Mutations at an antibody interface with a bAvd-like protein

The target was a bAvd-like domain-containing protein from the Patescibacteria group. Its site was a mostly helical surface that included a short loop, and the binder was an antibody Fv.

Target sequence: MISKEKEAYQYWQTLHQNFPKIARFGIGQKIEQSFLSVLELTFTASYLPPEQKVILLGKTISRLDILKFFTQLAWEDKLIPTAKYAELSQKLEEIGRMLGGWRKGLLQKKTPPR

Starting binder: VH: QVQLQESGPGLVKPSETLSLTCTVSGFSVSKAAVHWVRQAPGKGLEWLGVIFPGGKTAYNTPFTSRLTISVDTSKNQFSLKLSSVTAADTAVYYCARMESAGLDHWGQGTLVTVSS VL: EIVLTQSPDFQSVTPKEKVTITCRASQSVRSYLHWYQQKPDQSPKLLIKHASTLESGIPSRFSGSGSGTDFTLTINSLEAEDAATYYCQQDYSFEVTFGQGTKLEIK

Computed backbone of the complex, before any changes:
């Protein structure tokens, strides 16, 4: 889980370093902060009991959606090349599937089968 | 392996909507961007638009009011709709995959003729 | 929009000769420039990605070079099967664009 988030973050860093100075400290900083938030929440969730883990993973998924939105804005503003946005999008969608699966698995364990 | 195949009606009347499907295999529709490109007879390649993982689209400027690209994940298919067609829209239409760089796999293409 | 201008539009070439095709971008695309081959009645085929990276399965006689605005596709020893139309394409900008094409014929 967190290794895929680290990989996507490192990929983002290769894009961020090419932003013009104004954008690097504007929308680039928002994307950076959103990425680190997803990493922090995922890391923190690994240490929580299942009930709290489910809640935090829900918050993590919401932060990932905000991250996707900001990366889309950066691409629309021509700060991220179309080819690179395609690759970043694939990585963020993979993270979303993994977070959703983790949360779903915890919810199924809390709800006993019939 | 990776395959893409376009399908749809070969003949469309002027002012109607051209509707095409791209059926893919060998990769998940959620893991790669898919582009639509067309080629009028005897002419060069013209980019129409793209759909990214997650469903975001971008269209070539002349087509923004007429073009819709969509995905159906349950059928592993992409769709193109081009409204209000004219004879100028007669072309071979391709769908093509972008995984990381360039369009690495193309469909065979399908000829669409706009004629009364 | 980034315009890609290829040169020449058409070239008739003797087998075994070296062929050079150029692509000039109206503004920098860095290395986000790709080359395609299209034989008659076939789909385009990716040859070179990222200006200079040879796609898997493409003969080593094909090579690409350049960055920024000026790019070159080279065929070192032309084969009869290389008779085709060649396109450059950029995916640096929001809108993807293709060059107008270069048709190669074999003498």
């Amino acid at each position: 889980m967190i290794s895929k988030e680290k990989e996507a973050y490192q990929y983002w860093q290769t894009l961020h370093q090419n932003f013009p100075k104004i954008a690097r400290f504007g929308i680039g900083q928002k994307i950076e902060q959103s990425f680190l938030s997803v990493l922090e929440l995922t890391f923190t969730a690994s240490y929580l009991p299942p009930e709290q883990k489910v809640i935090l993973l829900g918050k993590t998924i919401s932060r990932l959606d905000i991250l996707k939105f900001f990366t889309q804005l950066a691409w629309e503003d021509k700060l991220i090349p179309t080819a690179k946005y395609a690759e970043l999008s694939q990585k963020l969608e993979e993270i979303g599937r993994m977070l959703g699966g983790w949360r779903k698995g915890l919810l199924q364990k809390k709800t006993p089968p019939r | 392996q990776v395959q893409l195949q376009e399908s749809g009606p070969g003949l469309v009347k002027p002012s109607e909507t051209l509707s095409l499907t791209c059926t893919v295999s060998g990769f998940s529709v959620s893991k790669a961007a898919v582009h639509w490109v067309r080629q009028a007879p005897g002419k060069g390649l013209e980019w129409l638009g793209v759909i990214f993982p997650g469903g975001k689209t971008a269209y070539n400027t002349p087509f923004t009011s007429r073009l819709t690209i969509s995905v159906d994940t349950s059928k592993n298919q992409f769709s193109l709709k081009l409204s209000s067609v004219t004879a100028a829209d007669t072309a071979v239409y391709y769908c093509a995959r972008m995984e990381s760089a360039g369009l690495d796999h193309w469909g065979q293409g399908t000829l669409v003729t706009v004629s009364s | 929009e980034i315009v890609l201008t290829q040169s020449p539009d058409f070239q008739s070439v003797t087998p075994k000769e070296k062929v050079t095709i150029t692509c000039r971008a109206s503004q920098s695309v860095r290395s986000y420039l790709h080359w395609y081959q299209q034989k008659p009645d076939q789909s385009p085929k990716l040859l070179i990605k990222h200006a200079s990276t040879l796609e898997s399965g493409i003969p080593s006689r094909f090579s690409g070079s350049g960055s920024g605005t000026d790019f070159t596709l080279t065929i070192n020893s032309l084969e009869a099967e290389d008779a085709a139309t060649y396109y450059c394409q950029q995916d640096y900008s929001f809108e993807v664009t293709f060059g107008q094409g270069t048709k190669l014929e074999i003498k």

All structures, and every judgment of whether binding rose, fell or held, were computed rather than measured. Binder residues carry H: for the heavy chain or L: for the light chain, and target residues have no prefix. Numbering is sequential along each chain and follows no antibody scheme.

In the starting model, CDR-H2 lay against Gln72, Trp75 and Glu76 and against the helix running through Thr82, Tyr85, Ala86, Ser89 and Gln90. CDR-H3 met Ala83 and Ala86. The light chain reached Trp75, Glu76, Pro81 and Lys84, and hydrogen-bonded to Thr82 and Ala83. This design was the first running best, and each variant was built on the running best of the moment.

1. The binder with H: proline 53 to asparagine and L: phenylalanine 94 to tyrosine was predicted to be a far weaker hit than the running best. H:Pro53 had rested on Ser89 and Gln90, and L:Phe94 on Trp75 and Glu76. The variant could not be placed reliably, so its contacts were unknown. Losing proline's rigidity or adding a hydroxyl to the ring could each have been responsible.

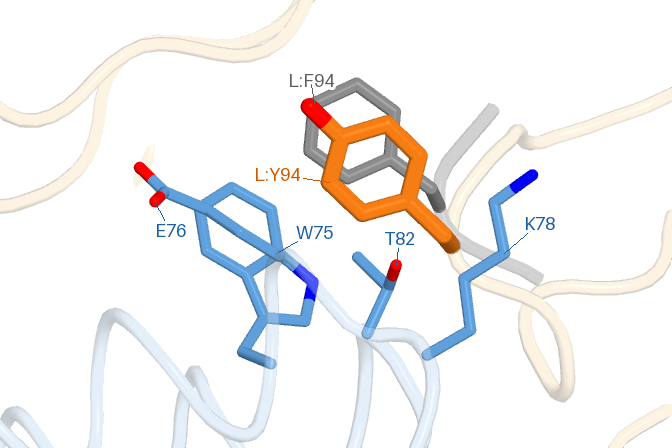
L: phenylalanine 94 to tyrosine, with the old side chain gray, the new one orange, and target residues Trp75, Glu76, Lys78 and Thr82 blue. Each close-up shows one of several predicted models, with close polar atoms joined by dashes; the text counts only contacts that most of the models share.

2. For the variant with H: proline 53 to glycine and L: valine 96 to leucine, predicted affinity fell sharply. No trustworthy binding geometry emerged. L:Val96, in CDR-L3, had only grazed Thr82, whereas the proline had sat directly against the helix. Glycine removes that packing surface and frees the backbone, which may have loosened CDR-H2, though the two mutations were not separated here.

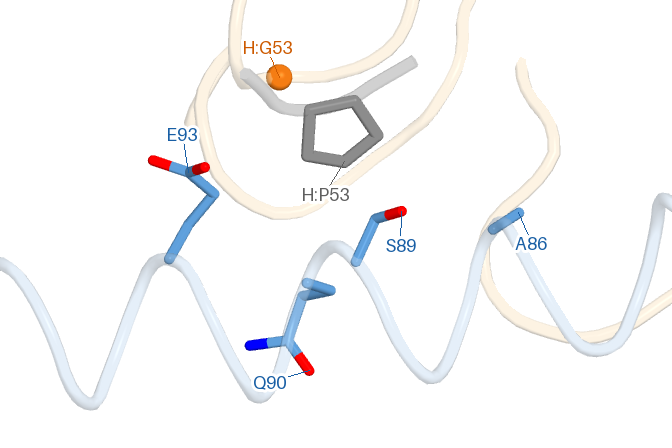
H: proline 53 to glycine, overlaid on the earlier design's pose, with Ala86, Ser89, Gln90 and Glu93.

3. Mutating H: proline 53 to leucine and H: serine 100 to histidine appeared to impair modelled binding severely. H:Ser100, in CDR-H3, had lain at the fringe of Ala83 and Glu87, and the new complex was too uncertain to interpret. Polar, tiny and hydrophobic replacements for H:Pro53 had now all accompanied large losses. That suggested a need for proline, although each had come with a second mutation.

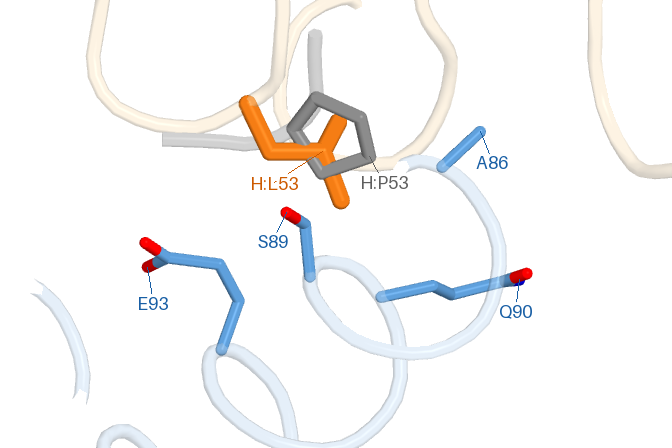
H: proline 53 to leucine, with Ala86, Ser89, Gln90 and Glu93.

4. Set against the running best, H: phenylalanine 52 to leucine with L: arginine 30 to serine was computed to be far worse. H:Phe52 had spanned Trp75, Thr82, Tyr85 and Ala86, while L:Arg30, in CDR-L1, had scarcely reached Asn18. A branched leucine may have fitted the ring's central position poorly, but without a dependable model of the variant this remained a guess.

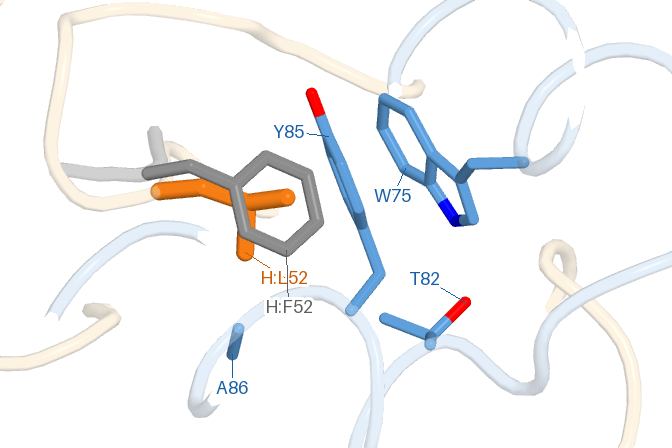
H: phenylalanine 52 to leucine, with Trp75, Thr82, Tyr85 and Ala86.

5. The short version for L: phenylalanine 94 to valine was that better binding was predicted. Phenylalanine had touched Trp75 and Glu76, with a backbone hydrogen bond to Thr82, and valine kept only the Trp75 contact. These losses did not explain the gain, although the bulky ring may have been crowded beside Trp75. This variant became the running best.

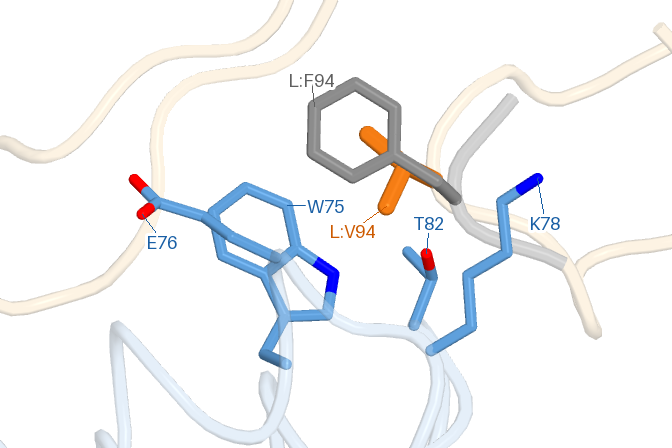
L: phenylalanine 94 to valine, with Trp75, Glu76, Lys78 and Thr82.

6. The binder with H: lysine 56 to valine and L: valine 96 to leucine was a stronger predicted hit. H:Val56 stayed against Gln72 and Trp75 but gave up lysine's salt bridge to Glu76. The longer L:Leu96 settled onto Thr82, as did H:Met98, while L:Asp91 lost its backbone hydrogen bond with Ala83. Salt bridges often barely repay the cost of stripping water from their charges, so closer packing around Thr82 may have outweighed the losses. Both mutations were carried forward, and leucine's presence here cast further suspicion on the glycine in variant 2.

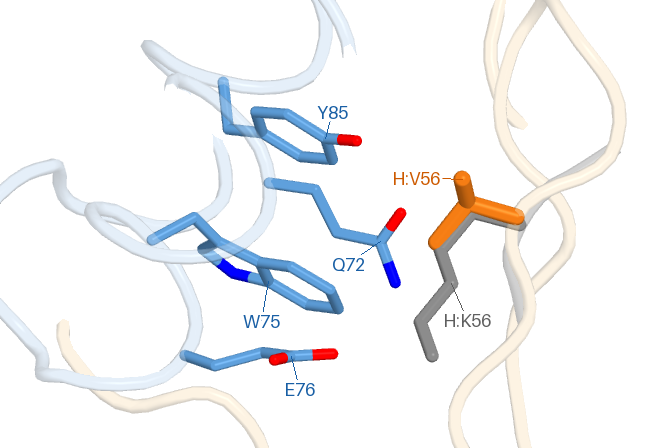
H: lysine 56 to valine, with Gln72, Trp75, Glu76 and Tyr85.

7. With H: phenylalanine 52 to methionine and H: serine 100 to tyrosine, computed affinity fell far below that of the running best. One mutation replaced the ring lying between Trp75 and Tyr85, and the other put a large ring where serine had just brushed Ala83 and Glu87. The model gave no reliable arrangement, so contacts could not show which mattered.

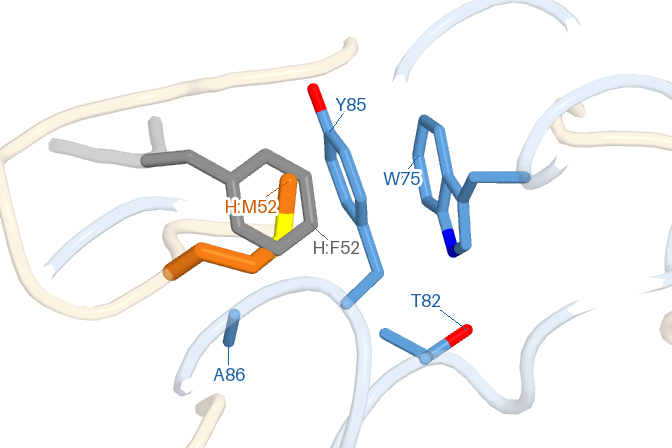
H: phenylalanine 52 to methionine, with Trp75, Thr82, Tyr85 and Ala86.

8. Mutating H: phenylalanine 52 to methionine and L: valine 94 to serine appeared to improve modelled binding. H:Met52 held Trp75, Tyr85 and Ala86 but released Thr82. L:Val94 had by then been touching both Trp75 and Glu76, and serine kept only Trp75. Elsewhere, H:Val50 reached Trp75, L:Gln27 hydrogen-bonded to Lys78, and H:Lys31 left the like-charged Arg97 for Gln90. H:Met98 lost Ala86, and L:Tyr92 lost Pro81. A flexible methionine and a small serine may together have let the binder reseat around Trp75. The loss in variant 7 therefore probably reflected its tyrosine, or a dependence of methionine on L:Ser94. Both mutations were kept.

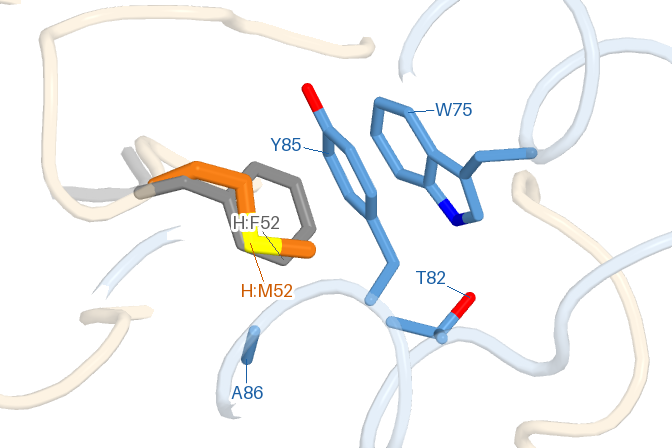
H: phenylalanine 52 to methionine, shown among Trp75, Thr82, Tyr85 and Ala86.

9. Compared with the running best, H: alanine 101 to arginine was computed to be far worse. Both side chains at this CDR-H3 position only skimmed Ala83, so arginine added bulk and charge without finding a partner. Across the interface, L:Gln27 and L:Tyr92 both lost contact with Lys78. As the sole mutation, arginine accounted for the decline, perhaps by shifting how the two chains sat on the target.

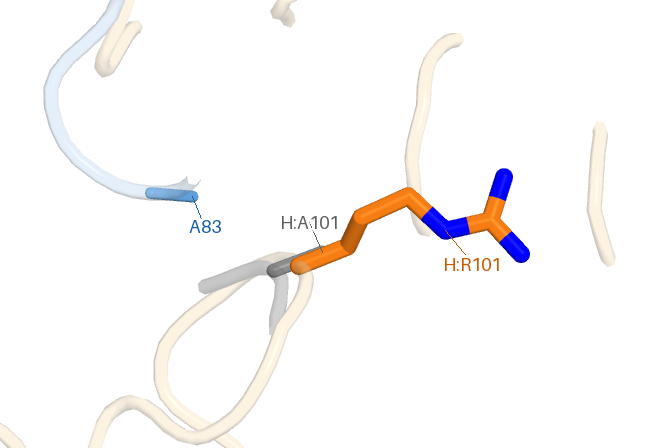
H: alanine 101 to arginine, with Ala83.

10. In short, for H: serine 100 to leucine, essentially no change in binding was predicted. Serine had grazed Ala83, and leucine made only glancing contact with Ala83 and Glu87. A hydrophobic group helps mainly when buried, and this position apparently offered little burial. The running best kept its serine.

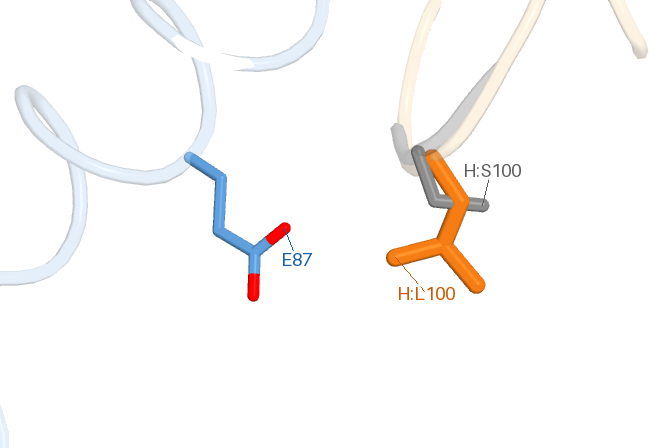
H: serine 100 to leucine, with Glu87.

11. The binder with H: valine 34 to leucine and H: alanine 58 to arginine was predicted to be a stronger hit. Neither residue at H:34, in CDR-H1, made steady contact with the target, and H:Arg58 lay against Trp75 as alanine had. The contacts thus left the gain unexplained. Arginine can lay its long chain and flat cationic end across an indole ring, and leucine might have improved the antibody's internal packing, but neither was tested alone. Both entered the running best.

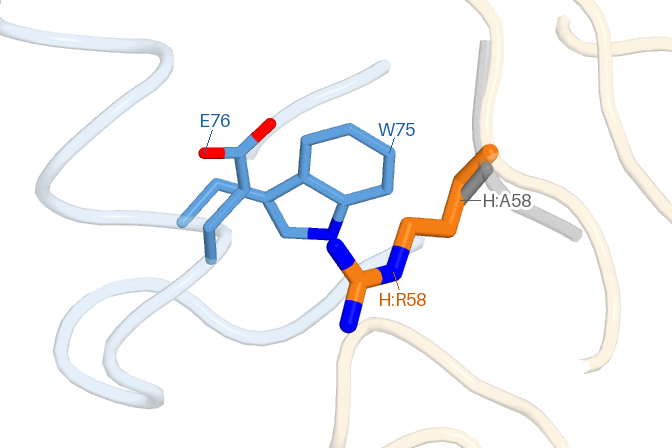
H: alanine 58 to arginine, with Trp75 and Glu76.

12. For H: alanine 33 to lysine with H: serine 100 to asparagine, expected affinity dropped steeply. H:Ala33, in CDR-H1, had hardly touched Ala86. Lysine pressed against it, formed a salt bridge with Glu87 and hydrogen-bonded to Gln90, while H:Asn100 stayed marginal beside Ala83. However, H:Pro53 lost Ser89 and L:Tyr92 lost Lys78. The attractive new polar contacts may have come at the price of desolvating lysine and displacing its neighbours.

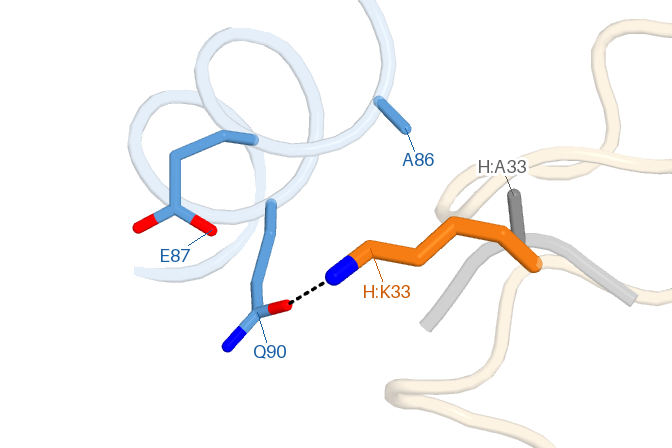
H: alanine 33 to lysine, with Ala86, Glu87 and Gln90.

13. Mutating H: methionine 52 to leucine and H: glycine 54 to alanine appeared to impair predicted binding greatly. Leucine kept methionine's partners, and alanine's methyl group met Glu93, which glycine had barely approached. Yet H:Pro53 traded Ser89 for Ala86, L:Tyr32 left Lys84, and the backbone hydrogen bond between L:Asp91 and Thr82 disappeared. Leucine had also featured in variant 4, hinting at a poor shape for this position, but removing glycine could equally have strained the loop.

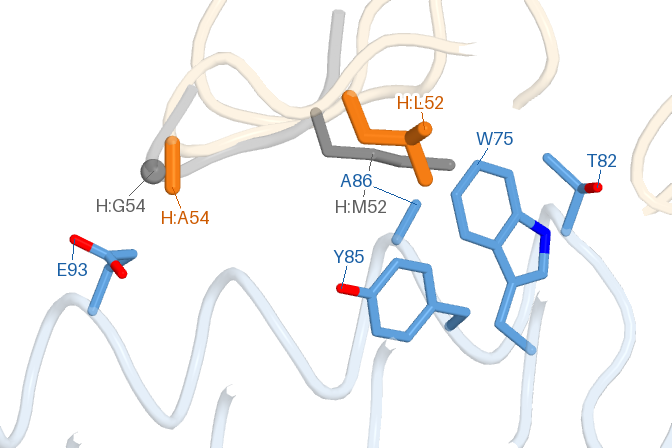
H: methionine 52 to leucine and H: glycine 54 to alanine, with Trp75, Thr82, Tyr85, Ala86 and Glu93.

14. Against the running best, H: valine 56 to methionine with L: tyrosine 32 to histidine came out worse in the prediction. Methionine added Tyr85 to valine's Gln72 contact, and histidine retained Pro81 and Lys84. Meanwhile, H:Lys31 came close to Arg97 again and L:Tyr92 lost Lys78. The smaller, more polar ring may have covered Pro81 less well, or methionine may have nudged the binder aside.

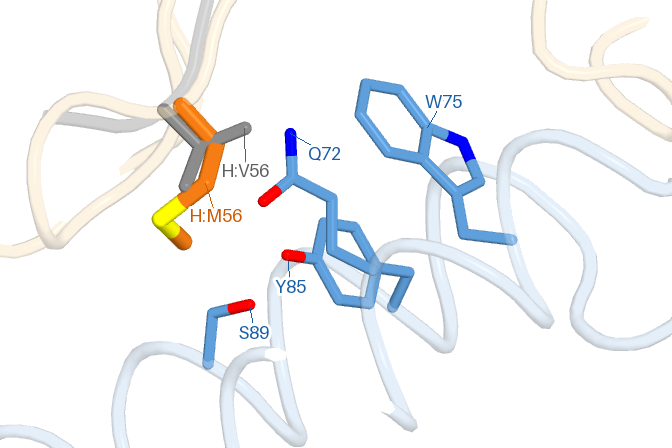
H: valine 56 to methionine, with Gln72, Trp75, Tyr85 and Ser89.

15. The brief verdict on H: alanine 33 to proline with L: tyrosine 92 to arginine was worse predicted binding. Proline made firmer contact with Ala86, while arginine replaced tyrosine's packing against Lys78 with a hydrogen bond to that residue's backbone. H:Pro53 lost Ser89, and H:Lys31 approached Arg97. A positive charge beside Lys78 was plausibly unhelpful. As in variant 12, enlarging H:Ala33 may also have disturbed H:Pro53.

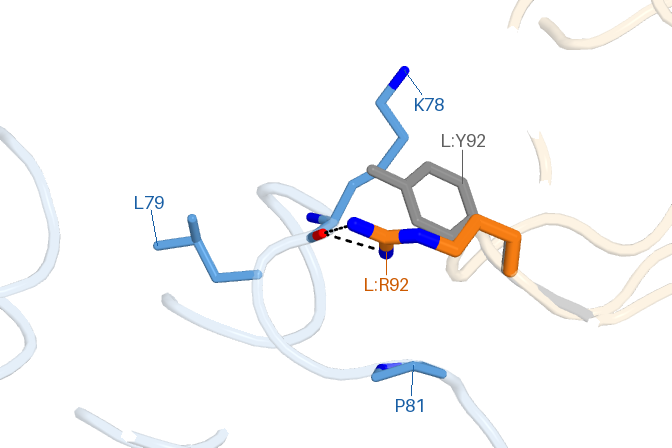
L: tyrosine 92 to arginine, with Lys78, Leu79 and Pro81.

16. The binder with H: lysine 31 to arginine and H: valine 56 to isoleucine was modelled as a hit comparable to the running best. Isoleucine, branched like valine, preserved the Gln72 contact. Arginine lost lysine's contact with Gln90 and sat near the positive Arg97. Either these effects were small or they cancelled, and neither mutation was kept.

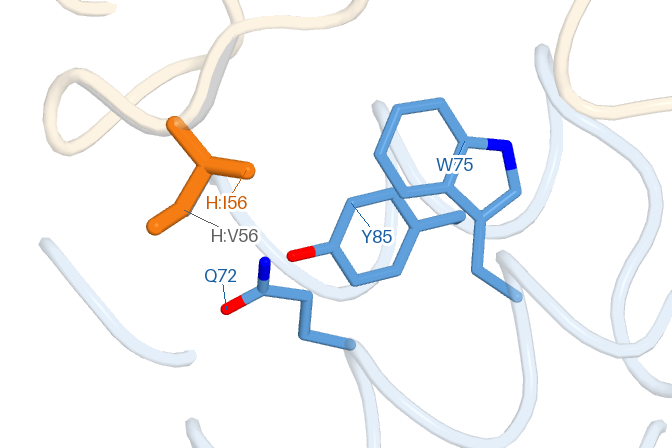
H: valine 56 to isoleucine, with Gln72, Trp75 and Tyr85.

17. For H: methionine 52 to threonine with L: serine 93 to tyrosine, predicted affinity fell a long way. Threonine touched Trp75 and Tyr85 but no longer reached Ala86, which H:Pro53 now contacted. L:Tyr93 kept the backbone hydrogen bond to Thr82 and leaned on Lys78, while L:Gln27 lost its bond there and L:Tyr92 moved to Pro81. H:Lys31 again neared Arg97. Threonine may have underfilled the centre, and tyrosine may have displaced better partners for Lys78.

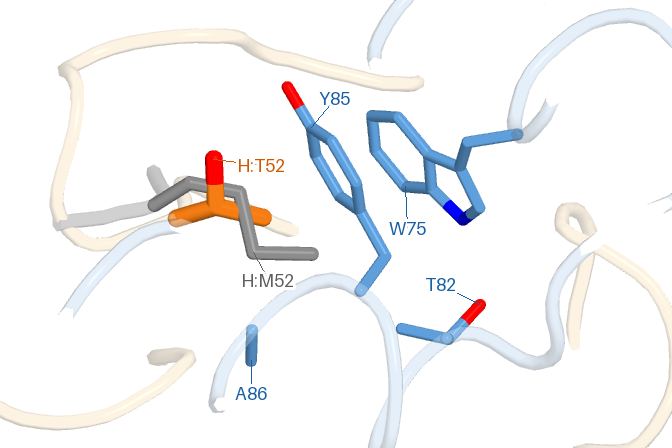
H: methionine 52 to threonine, with Trp75, Thr82, Tyr85 and Ala86.

The best design overall was variant 11, which had a confidently modelled interface and was predicted to bind far better than the start. It differed from the start by H:Leu34, H:Met52, H:Val56, H:Arg58, L:Ser94 and L:Leu96.

Final binder: VH: QVQLQESGPGLVKPSETLSLTCTVSGFSVSKAALHWVRQAPGKGLEWLGVIMPGGVTRYNTPFTSRLTISVDTSKNQFSLKLSSVTAADTAVYYCARMESAGLDHWGQGTLVTVSS VL: EIVLTQSPDFQSVTPKEKVTITCRASQSVRSYLHWYQQKPDQSPKLLIKHASTLESGIPSRFSGSGSGTDFTLTINSLEAEDAATYYCQQDYSSELTFGQGTKLEIK

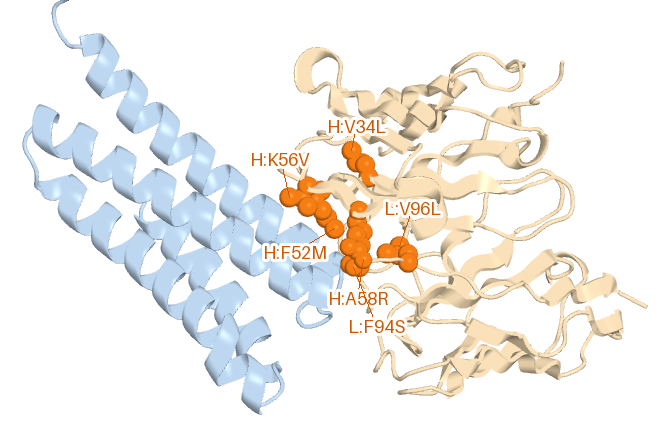
The whole final complex, with the target pale blue, the binder pale orange, and side chains that differ from the start as orange spheres.

The predictions favored a binder that surrounded Trp75 closely and packed along the neighbouring helix. H:Val50, H:Arg58 and L:Ser94 flanked the tryptophan, while a flexible H:Met52 bridged it to Tyr85 and Ala86. Shrinking L:Phe94 to valine was the only gain traced to a single mutation, so the other substitutions were supported as pairs. The favored set also included a rigid proline at H:53 against Ser89 and Gln90, a branched aliphatic residue at H:56 against Gln72, and hydrophobic L:Leu96 and H:Met98 around Thr82. The backbones of L:Asp91 and L:Ser93 anchored Thr82, L:Tyr32 covered Pro81 and Lys84, and the uncharged L:Gln27 and L:Tyr92 held Lys78.

The predictions argued most directly against arginine at H:101. With the doubt that attends paired mutations, they also disfavored replacing H:Pro53, placing leucine or threonine at H:52, enlarging H:Ala33, putting a ring at H:100 and disturbing the partners of Lys78. They favored preserving the fit of the whole interface over adding a local contact, even a salt bridge, at the expense of packing elsewhere.